The target is a DUF3850 domain-containing protein from Fusobacterium.

Target sequence: MKQVITFKSNPDYYEKEKLGLKCNTVRVFELCDDREYILRDIMSEEIKKEDVVLKIENNETGETFERMISDLTFFATNGVEIYVISWIHKDEVV

Starting nanobody (VHH), numbered sequentially along the chain: QVQLVESGGGLVQAGGSLRLSCAASGSNLKFYAMGWYRQAPGKQRELVAAIRFLLPPEYADSVKGRFTLSRDNAKNTVYLQMNSLKPEDTAVYYCNVEKRPDYWGQGTQVTVSS

Predicted complex (target, then binder):
């Protein structure tokens, strides 16, 4: 069974993401965000990235699409941990 | 599954020092926050210190400058060096790994006498 993590995007980013012009999202998490725990589970090999579904949501329309994670990294700068979550583009069904 | 083994508690006079250890097993924990909480009788469990992999440790205001949290990722172990101990530090100290669900050790008693 696959876990789902959802990221909301503004409409401009959502369209680029849906079309494959942008295949990542860059996030900083507030405390106790369940999505961060899932991402750390992937990095620690507790779960496989193939068992997680990324859902990207247009924050104005509620429209969504789903992708598979291709890469996951993080780094720290200025006291903040930043996650770069990348996915495999998938053409939408006609 | 994660198992946490705490050690290093005991009885000490005020102004003394103790070093707590928490050894974790079961998986690679370097990307998780680990830390120490404490609970005195009749009080709620409170954060003492926590460390994330890429950031410096955070401390409760009551222990800043006296306690030092460190991490040895090769051993999956965190250490809490407690200096200048006060009777107010008397509590059961619990090791924690912030996962879903959280993992907790069984606790180690620290008693600071006047």
């Amino acid at each position: 069974m696959k876990q789902v993590i959802t990221f909301k995007s503004n409409p401009d980013y959502y369209e680029k993401e849906k079309l494959g012009l942008k295949c990542n999202t860059v996030r900083v998490f507030e405390l106790c965000d369940d999505r961060e725990y899932i991402l750390r589970d992937i990095m620690s090999e507790e779960i496989k990235k193939e068992d997680v579904v990324l859902k990207i949501e247009n924050n104005e329309t509620g429209e969504t699409f789903e992708r598979m994670i291709s890469d996951l990294t993080f780094f720290a700068t200025n006291g903040v941990e930043i996650y770069v979550i990348s996915w495999i583009h998938k053409d939408e069904v006609v | 599954q994660v198992q946490l083994v705490e050690s290093g508690g005991g009885l000490v006079q005020a102004g003394g020092s103790l070093r707590l250890s928490c050894a974790a097993s079961g998986s690679n924990l370097k990307f998780y926050a680990m830390g120490w909480y404490r609970q005195a009788p009749g009080k709620q469990r409170e954060l003492v210190a926590a460390i994330r992999f890429l950031l410096p440790p955070e401390y409760a205001d009551s222990v800043k400058g006296r306690f030092t949290l460190s991490r040895d990722n090769a051993k999956n172990t965190v250490y809490l060096q407690m200096n200048s101990l006060k009777p107010e530090d008397t509590a059961v100290y619990y090791c924690n790994v912030e996962k879903r669900p959280d993992y907790w050790g069984q606790g180690t008693q620290v008693t600071v006498s006047s």

All structures and effects on binding described here are computed, not measured.

## Variant 1

Q: The binder's S27, in CDR1, hydrogen-bonds to target E46. What does S27K do?

A: The modelled interface is about as good as before, so the starting design remains the reference. Despite its complementary charge, K27 finds no lasting partner. New packing of binder N28 against target S44 may offset the lost bond.

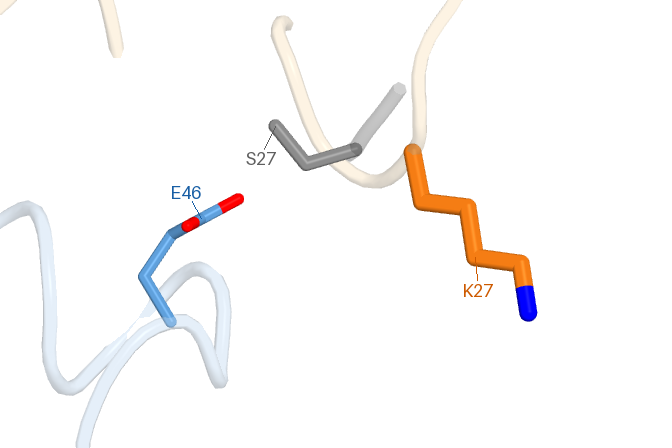
S27K near target E46, with the old side chain in gray, the new one in orange and the target in blue. Only one of the repeated predictions is pictured each time, with dashes for its possible hydrogen bonds; the discussion ignores those that don't recur across predictions.

## Variant 2

Q: Y32 in CDR1 lies against target R40 and S44 and hydrogen-bonds to D41. How does Y32Q fare?

A: It is computed to be neutral and is not kept. Glutamine bonds to target S44 and E46 instead, while binder N28 engages S44 and the binder's L54 backbone bonds to target E81. The gains and losses seem to cancel.

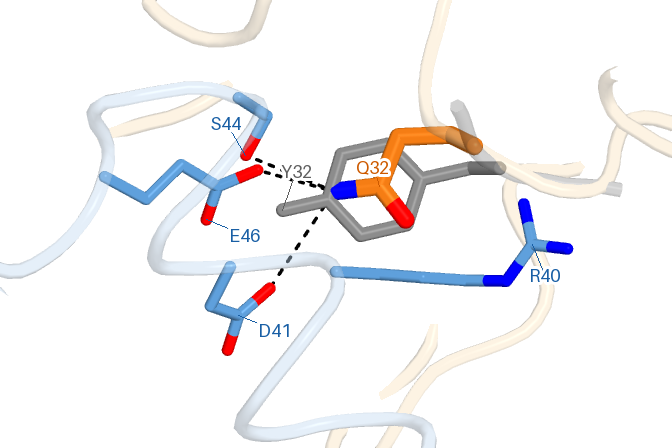
Y32Q with target R40, D41, S44 and E46.

## Variant 3

Q: F53 in CDR2 rests on F74, in a target strand. What follows from F53P?

A: The modelled interface improves greatly, and this becomes the reference. Proline still touches F74. The binder's L54 gains a backbone hydrogen bond to target E81, while its F31 loses one to target R40. Proline restricts the backbone and may hold CDR2 in a shape that suits the strands.

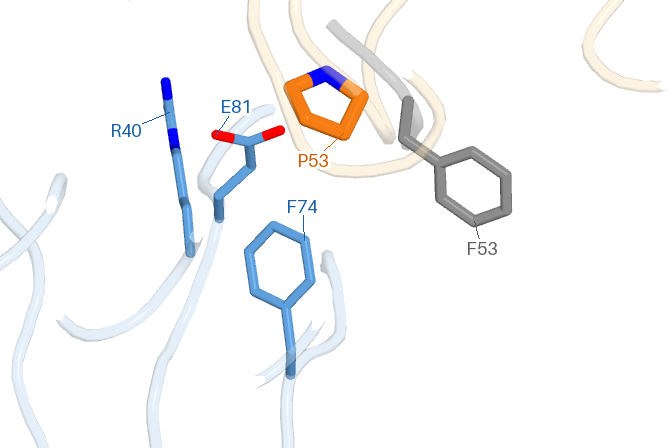
F53P with target R40, F74 and E81.

## Variant 4

Q: F31 in CDR1 contacts target M43, S44 and F74. Does adding a hydroxyl through F31Y matter?

A: Predicted binding hardly moves, and F31 stays. Tyrosine keeps the same packing and restores the backbone bond to target R40, suggesting that the shared ring is what counts.

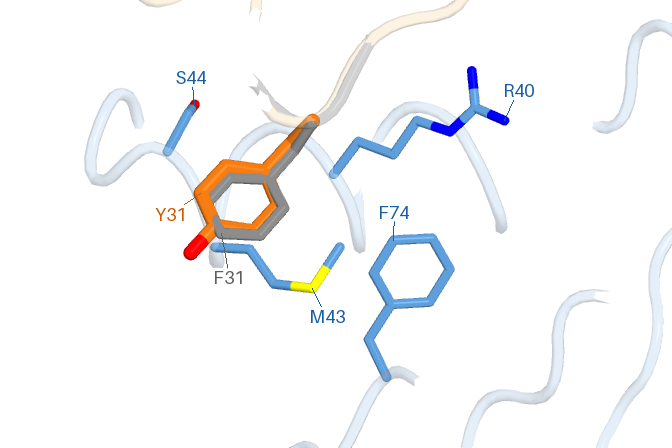
F31Y with target R40, M43, S44 and F74.

## Variant 5

Q: Binder P53 sits on target F74, and E98 in CDR3 only grazes target Y37 and R40. What happens with P53T and E98D together?

A: The pair is predicted to weaken binding and is dropped. T53 keeps the F74 contact and makes a backbone bond to target E81, and D98 packs against and bonds to Y37. Binder F31 regains its backbone bond to R40, but binder R100 loses its salt bridge to target D34. Giving up proline's rigidity may be costly, though this variant cannot separate the mutations.

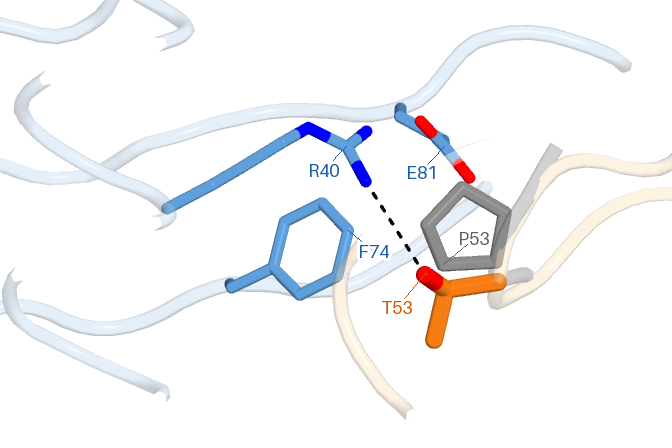
P53T with target R40, F74 and E81.

## Variant 6

Q: L55 in CDR2 lies against target G79 and E81. What is the effect of L55R?

A: It brings a large predicted loss, so L55 stays. Arginine hydrogen-bonds to the G79 backbone and touches E81, but forms no salt bridge. A long, charged side chain probably fits this spot less well than compact leucine, and it is costly to pull out of water.

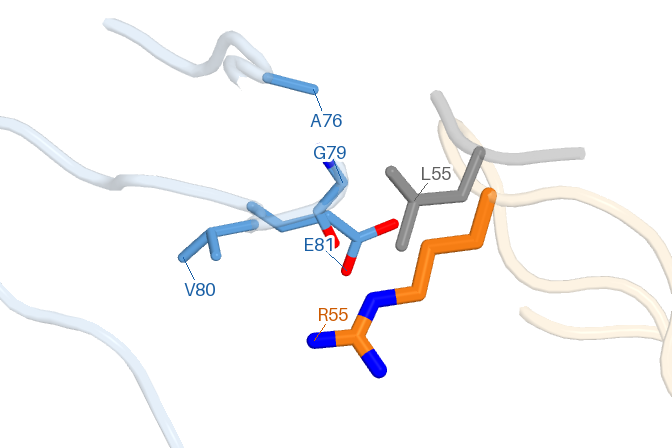
L55R with target A76, G79, V80 and E81.

## Variant 7

Q: R52 in CDR2 forms salt bridges with target E36 and E81, close to the positive charge of target R40. How does R52K compare?

A: The two are computed to be about equal, and R52 remains. Lysine retains only the packing against E81. Relief from repulsion by R40 may compensate for the lost salt bridges.

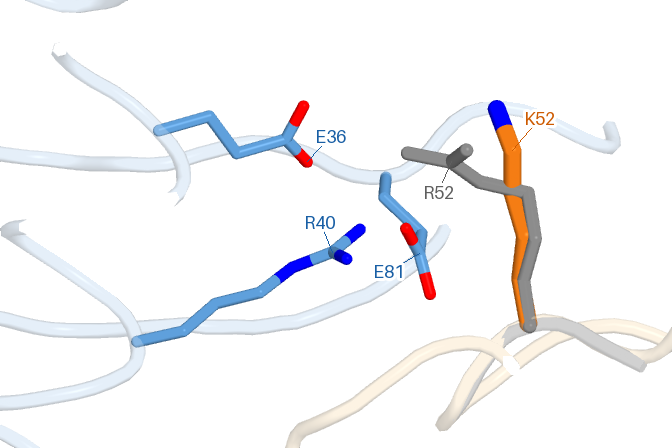
R52K with target E36, R40 and E81.

## Variant 8

Q: Binder P53 contacts target F74. What comes of P53H?

A: The mutation is computed to be highly unfavorable, and proline is retained. The variant cannot be placed reliably on the target, so contacts offer no explanation. The result is consistent with CDR2 relying on proline for its shape.

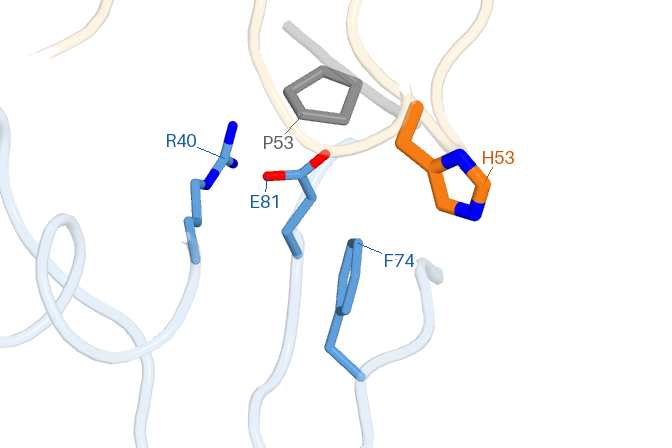
P53H with target R40, F74 and E81.

## Variant 9

Q: In CDR1, L29 has no lasting target contact and A33 just brushes target R40. What do L29I and A33I do together?

A: They are predicted to strengthen binding, and both enter the reference. I33 packs against R40, binder Y32 gains a hydrogen bond to target E46, and I29 still has no stable partner. The extra bulk at 33 plausibly fills space beside R40, but I29 could also contribute by shaping the loop.

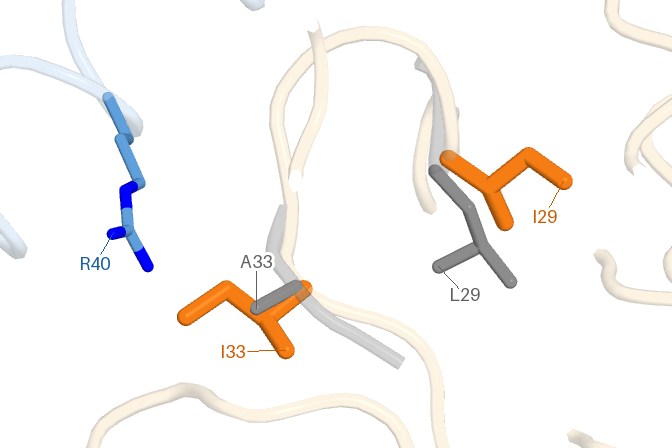
A33I and L29I with target R40.

## Variant 10

Q: In the new reference, binder F31 still touches target M43, S44 and F74. How does F31Y fare here?

A: It is expected neither to help nor to hurt, and is not adopted. Tyrosine keeps M43 and S44 but loses F74, so that contact appears dispensable.

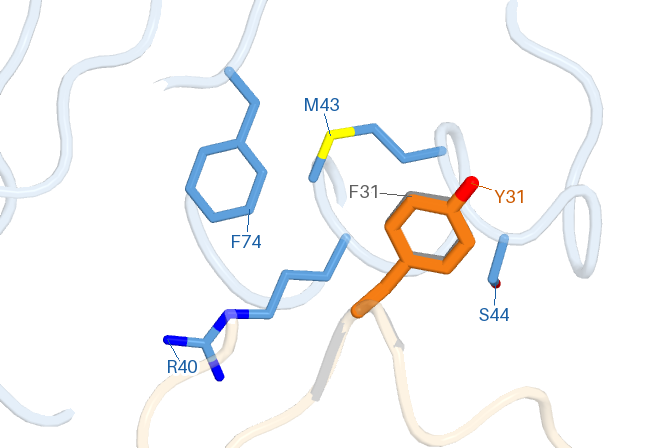
F31Y beside target R40, M43, S44 and F74.

## Variant 11

Q: What if F31L removes the binder's aromatic ring from target M43, S44 and F74?

A: The modelled interface deteriorates, and the reference stands. Leucine reaches M43 and F74 and makes a backbone bond to target R40, but no longer packs against S44. Binder Y32 also loses its bond to S44. A broad ring may be needed to seat CDR1 on this end of the target helix.

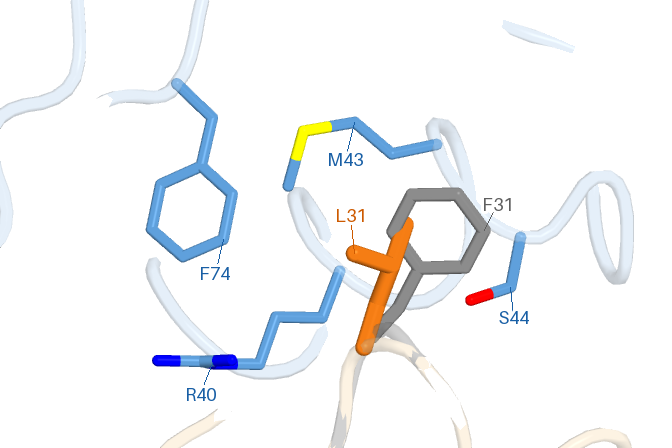
F31L with target R40, M43, S44 and F74.

## Variant 12

Q: N28 in CDR1 makes only glancing contact with target E46. What does N28I change?

A: Predicted binding stays level, and N28 is kept. I28 makes a backbone bond to target S44, while binder F31 loses its S44 packing and binder Y32 its bonds to S44 and E46. The contacts do not readily explain why this costs so little.

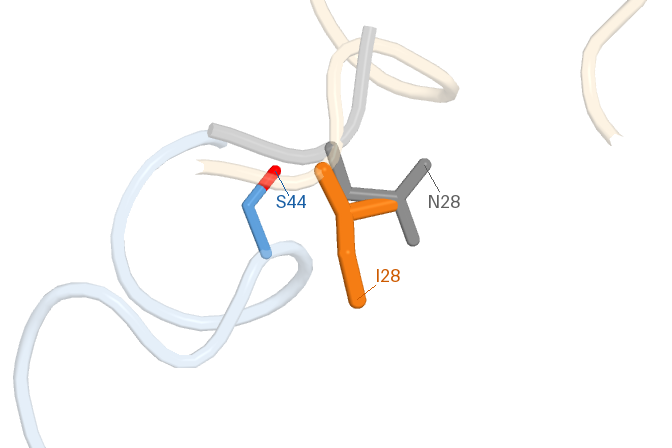
N28I with target S44.

## Variant 13

Q: In CDR3, K99 forms salt bridges with target D41 and E46. Its neighbor R100 pairs with target D34, and packs against and bonds to target Y37. What is the result of K99H with R100W?

A: The combination is expected to hurt and is set aside. H99 touches and hydrogen-bonds to D41, and W100 lies on Y37, but the salt bridges vanish. The binder's F31 and Y32 lose contacts around target S44 and E46, although its Q1 and S27 gain contacts with E46. Removing positive charge from an acidic surface is a likely cause, with each mutation's share unknown.

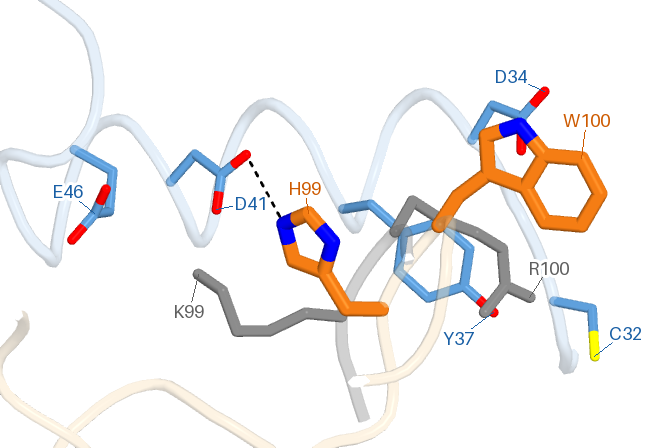
K99H and R100W with target C32, D34, Y37, D41 and E46.

## Variant 14

Q: Binder Y32 packs against target R40 and S44 and bonds to D41, S44 and E46, while binder R100 engages target D34 and Y37. How do Y32L and R100A fare together?

A: They are predicted to weaken binding sharply, and neither is kept. L32 only skims R40 and E46, and A100 retains just the packing on Y37. Binder S27 gains contact with E46. Stripping polar contacts from both loops at once probably accounts for the loss.

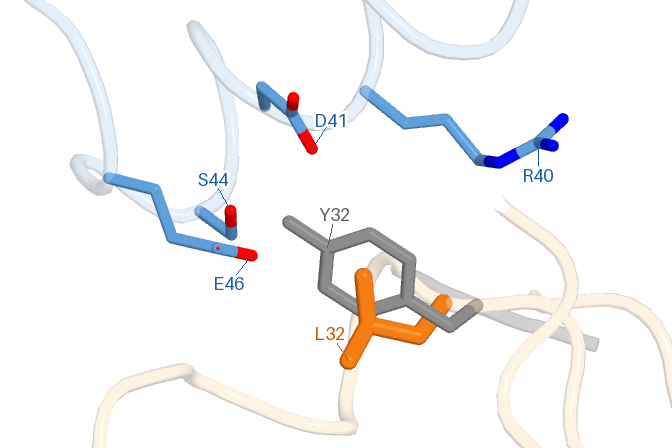
Y32L with target R40, D41, S44 and E46.

## Variant 15

Q: Binder E98 now rests against target Y37. What does E98D do alone?

A: It gives a predicted gain and joins the reference. The shorter side chain keeps the packing and adds a hydrogen bond to Y37, which apparently outweighs the lost salt bridge between binder R100 and target D34. This points to P53T as the liability in variant 5, although the reference has changed since then.

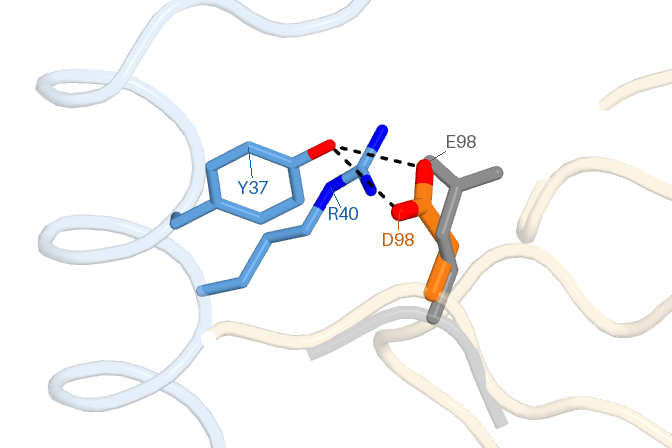
E98D with target Y37 and R40.

## Variant 16

Q: With D98 in the binder, its F31 touches target M43 and S44. What does F31Y do in this setting?

A: The modelled interface holds steady, and F31 remains. Tyrosine touches the same residues, and its hydroxyl again seems to add nothing.

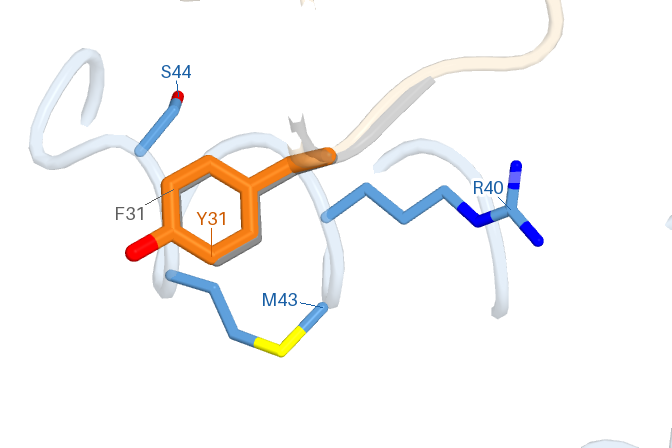
F31Y with target R40, M43 and S44.

## Variant 17

Q: Binder R52 now packs and forms a salt bridge with target E81, still close to target R40. What is the effect of R52K here?

A: No appreciable change in binding is predicted, so arginine stays. Lysine touches E81 without the salt bridge or the close approach to R40. Attraction and repulsion may again be lost in similar measure.

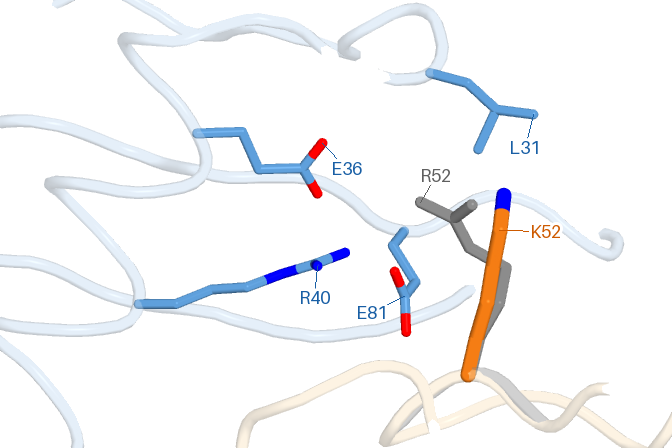
R52K with target L31, E36, R40 and E81.

## Variant 18

Q: Binder L55 contacts target G79 and E81. What happens with L55F?

A: The modelled interface deteriorates markedly, and leucine is retained. Phenylalanine touches target A76, G79, V80 and E81, binder F31 regains target F74, and binder R52 is no longer close to target R40. These contacts do not explain the loss. Together with L55R, the result suggests that a larger side chain strains the fit here.

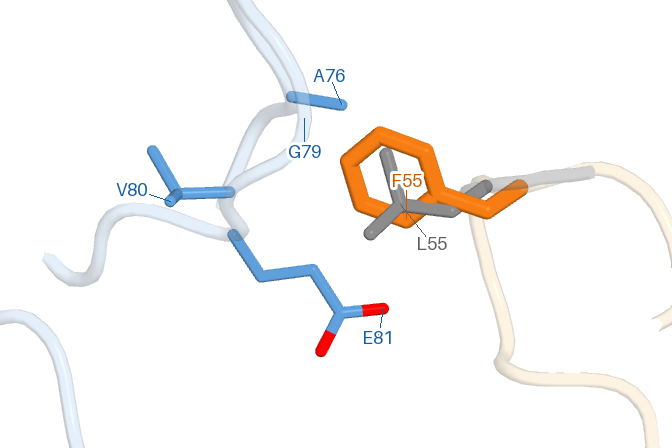
L55F with target A76, G79, V80 and E81.

## Variant 19

Q: Binder F31 lies on target M43 and S44, and binder R100 packs against and bonds to target Y37. What do F31W and R100K do together?

A: They are computed to be about neutral, leaving the reference unchanged. W31 adds contact with target F74. K100 still touches Y37 but trades the hydrogen bond for a salt bridge with target D34. Preserving the aromatic ring and the positive charge probably makes the pair tolerable.

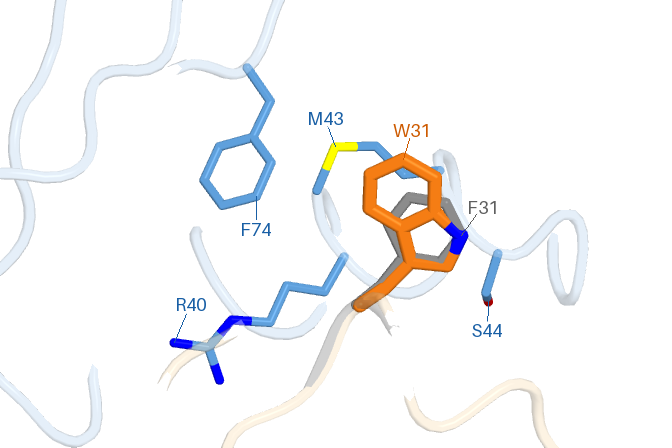
F31W with target R40, M43, S44 and F74.

## What this target wants

The best design carries L29I, A33I, F53P and E98D. Its interface is modelled with confidence, and it is predicted to bind far better than the starting nanobody.

Final sequence: QVQLVESGGGLVQAGGSLRLSCAASGSNIKFYIMGWYRQAPGKQRELVAAIRPLLPPEYADSVKGRFTLSRDNAKNTVYLQMNSLKPEDTAVYYCNVDKRPDYWGQGTQVTVSS

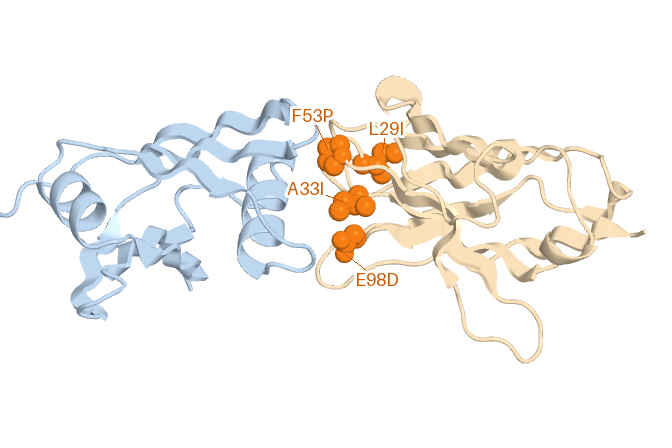
The final complex, with the target in pale blue, the binder in pale orange and the side chains that differ from the start as orange spheres.

At the target's strands, the predictions favor a constrained, nonpolar CDR2. Binder P53 on target F74 brings the largest predicted gain, and binder L54 covers target F74 to A76 while its backbone bonds to E81. Binder position 55 does best with leucine, against target G79 and E81.

Along the target's helix, they favor an aromatic residue at binder position 31, over target M43 and S44, and a hydrogen-bonding side chain at 32. Isoleucine at 33, tested only alongside I29, packs against target R40. In CDR3, they favor aspartate at 98 for target Y37 and positive charge at 99 and 100, with K99 pairing with target D41 and E46. Binder position 52 accepts arginine or lysine, and 27 and 28 tolerate the mutations tried.

The predictions argue against replacing the binder's P53, enlarging L55, losing the ring at 31, or removing polar contacts jointly at 32 and 100 or at 99 and 100. Extra contacts, or an opposite charge placed near an acidic target residue, do not by themselves bring a predicted gain.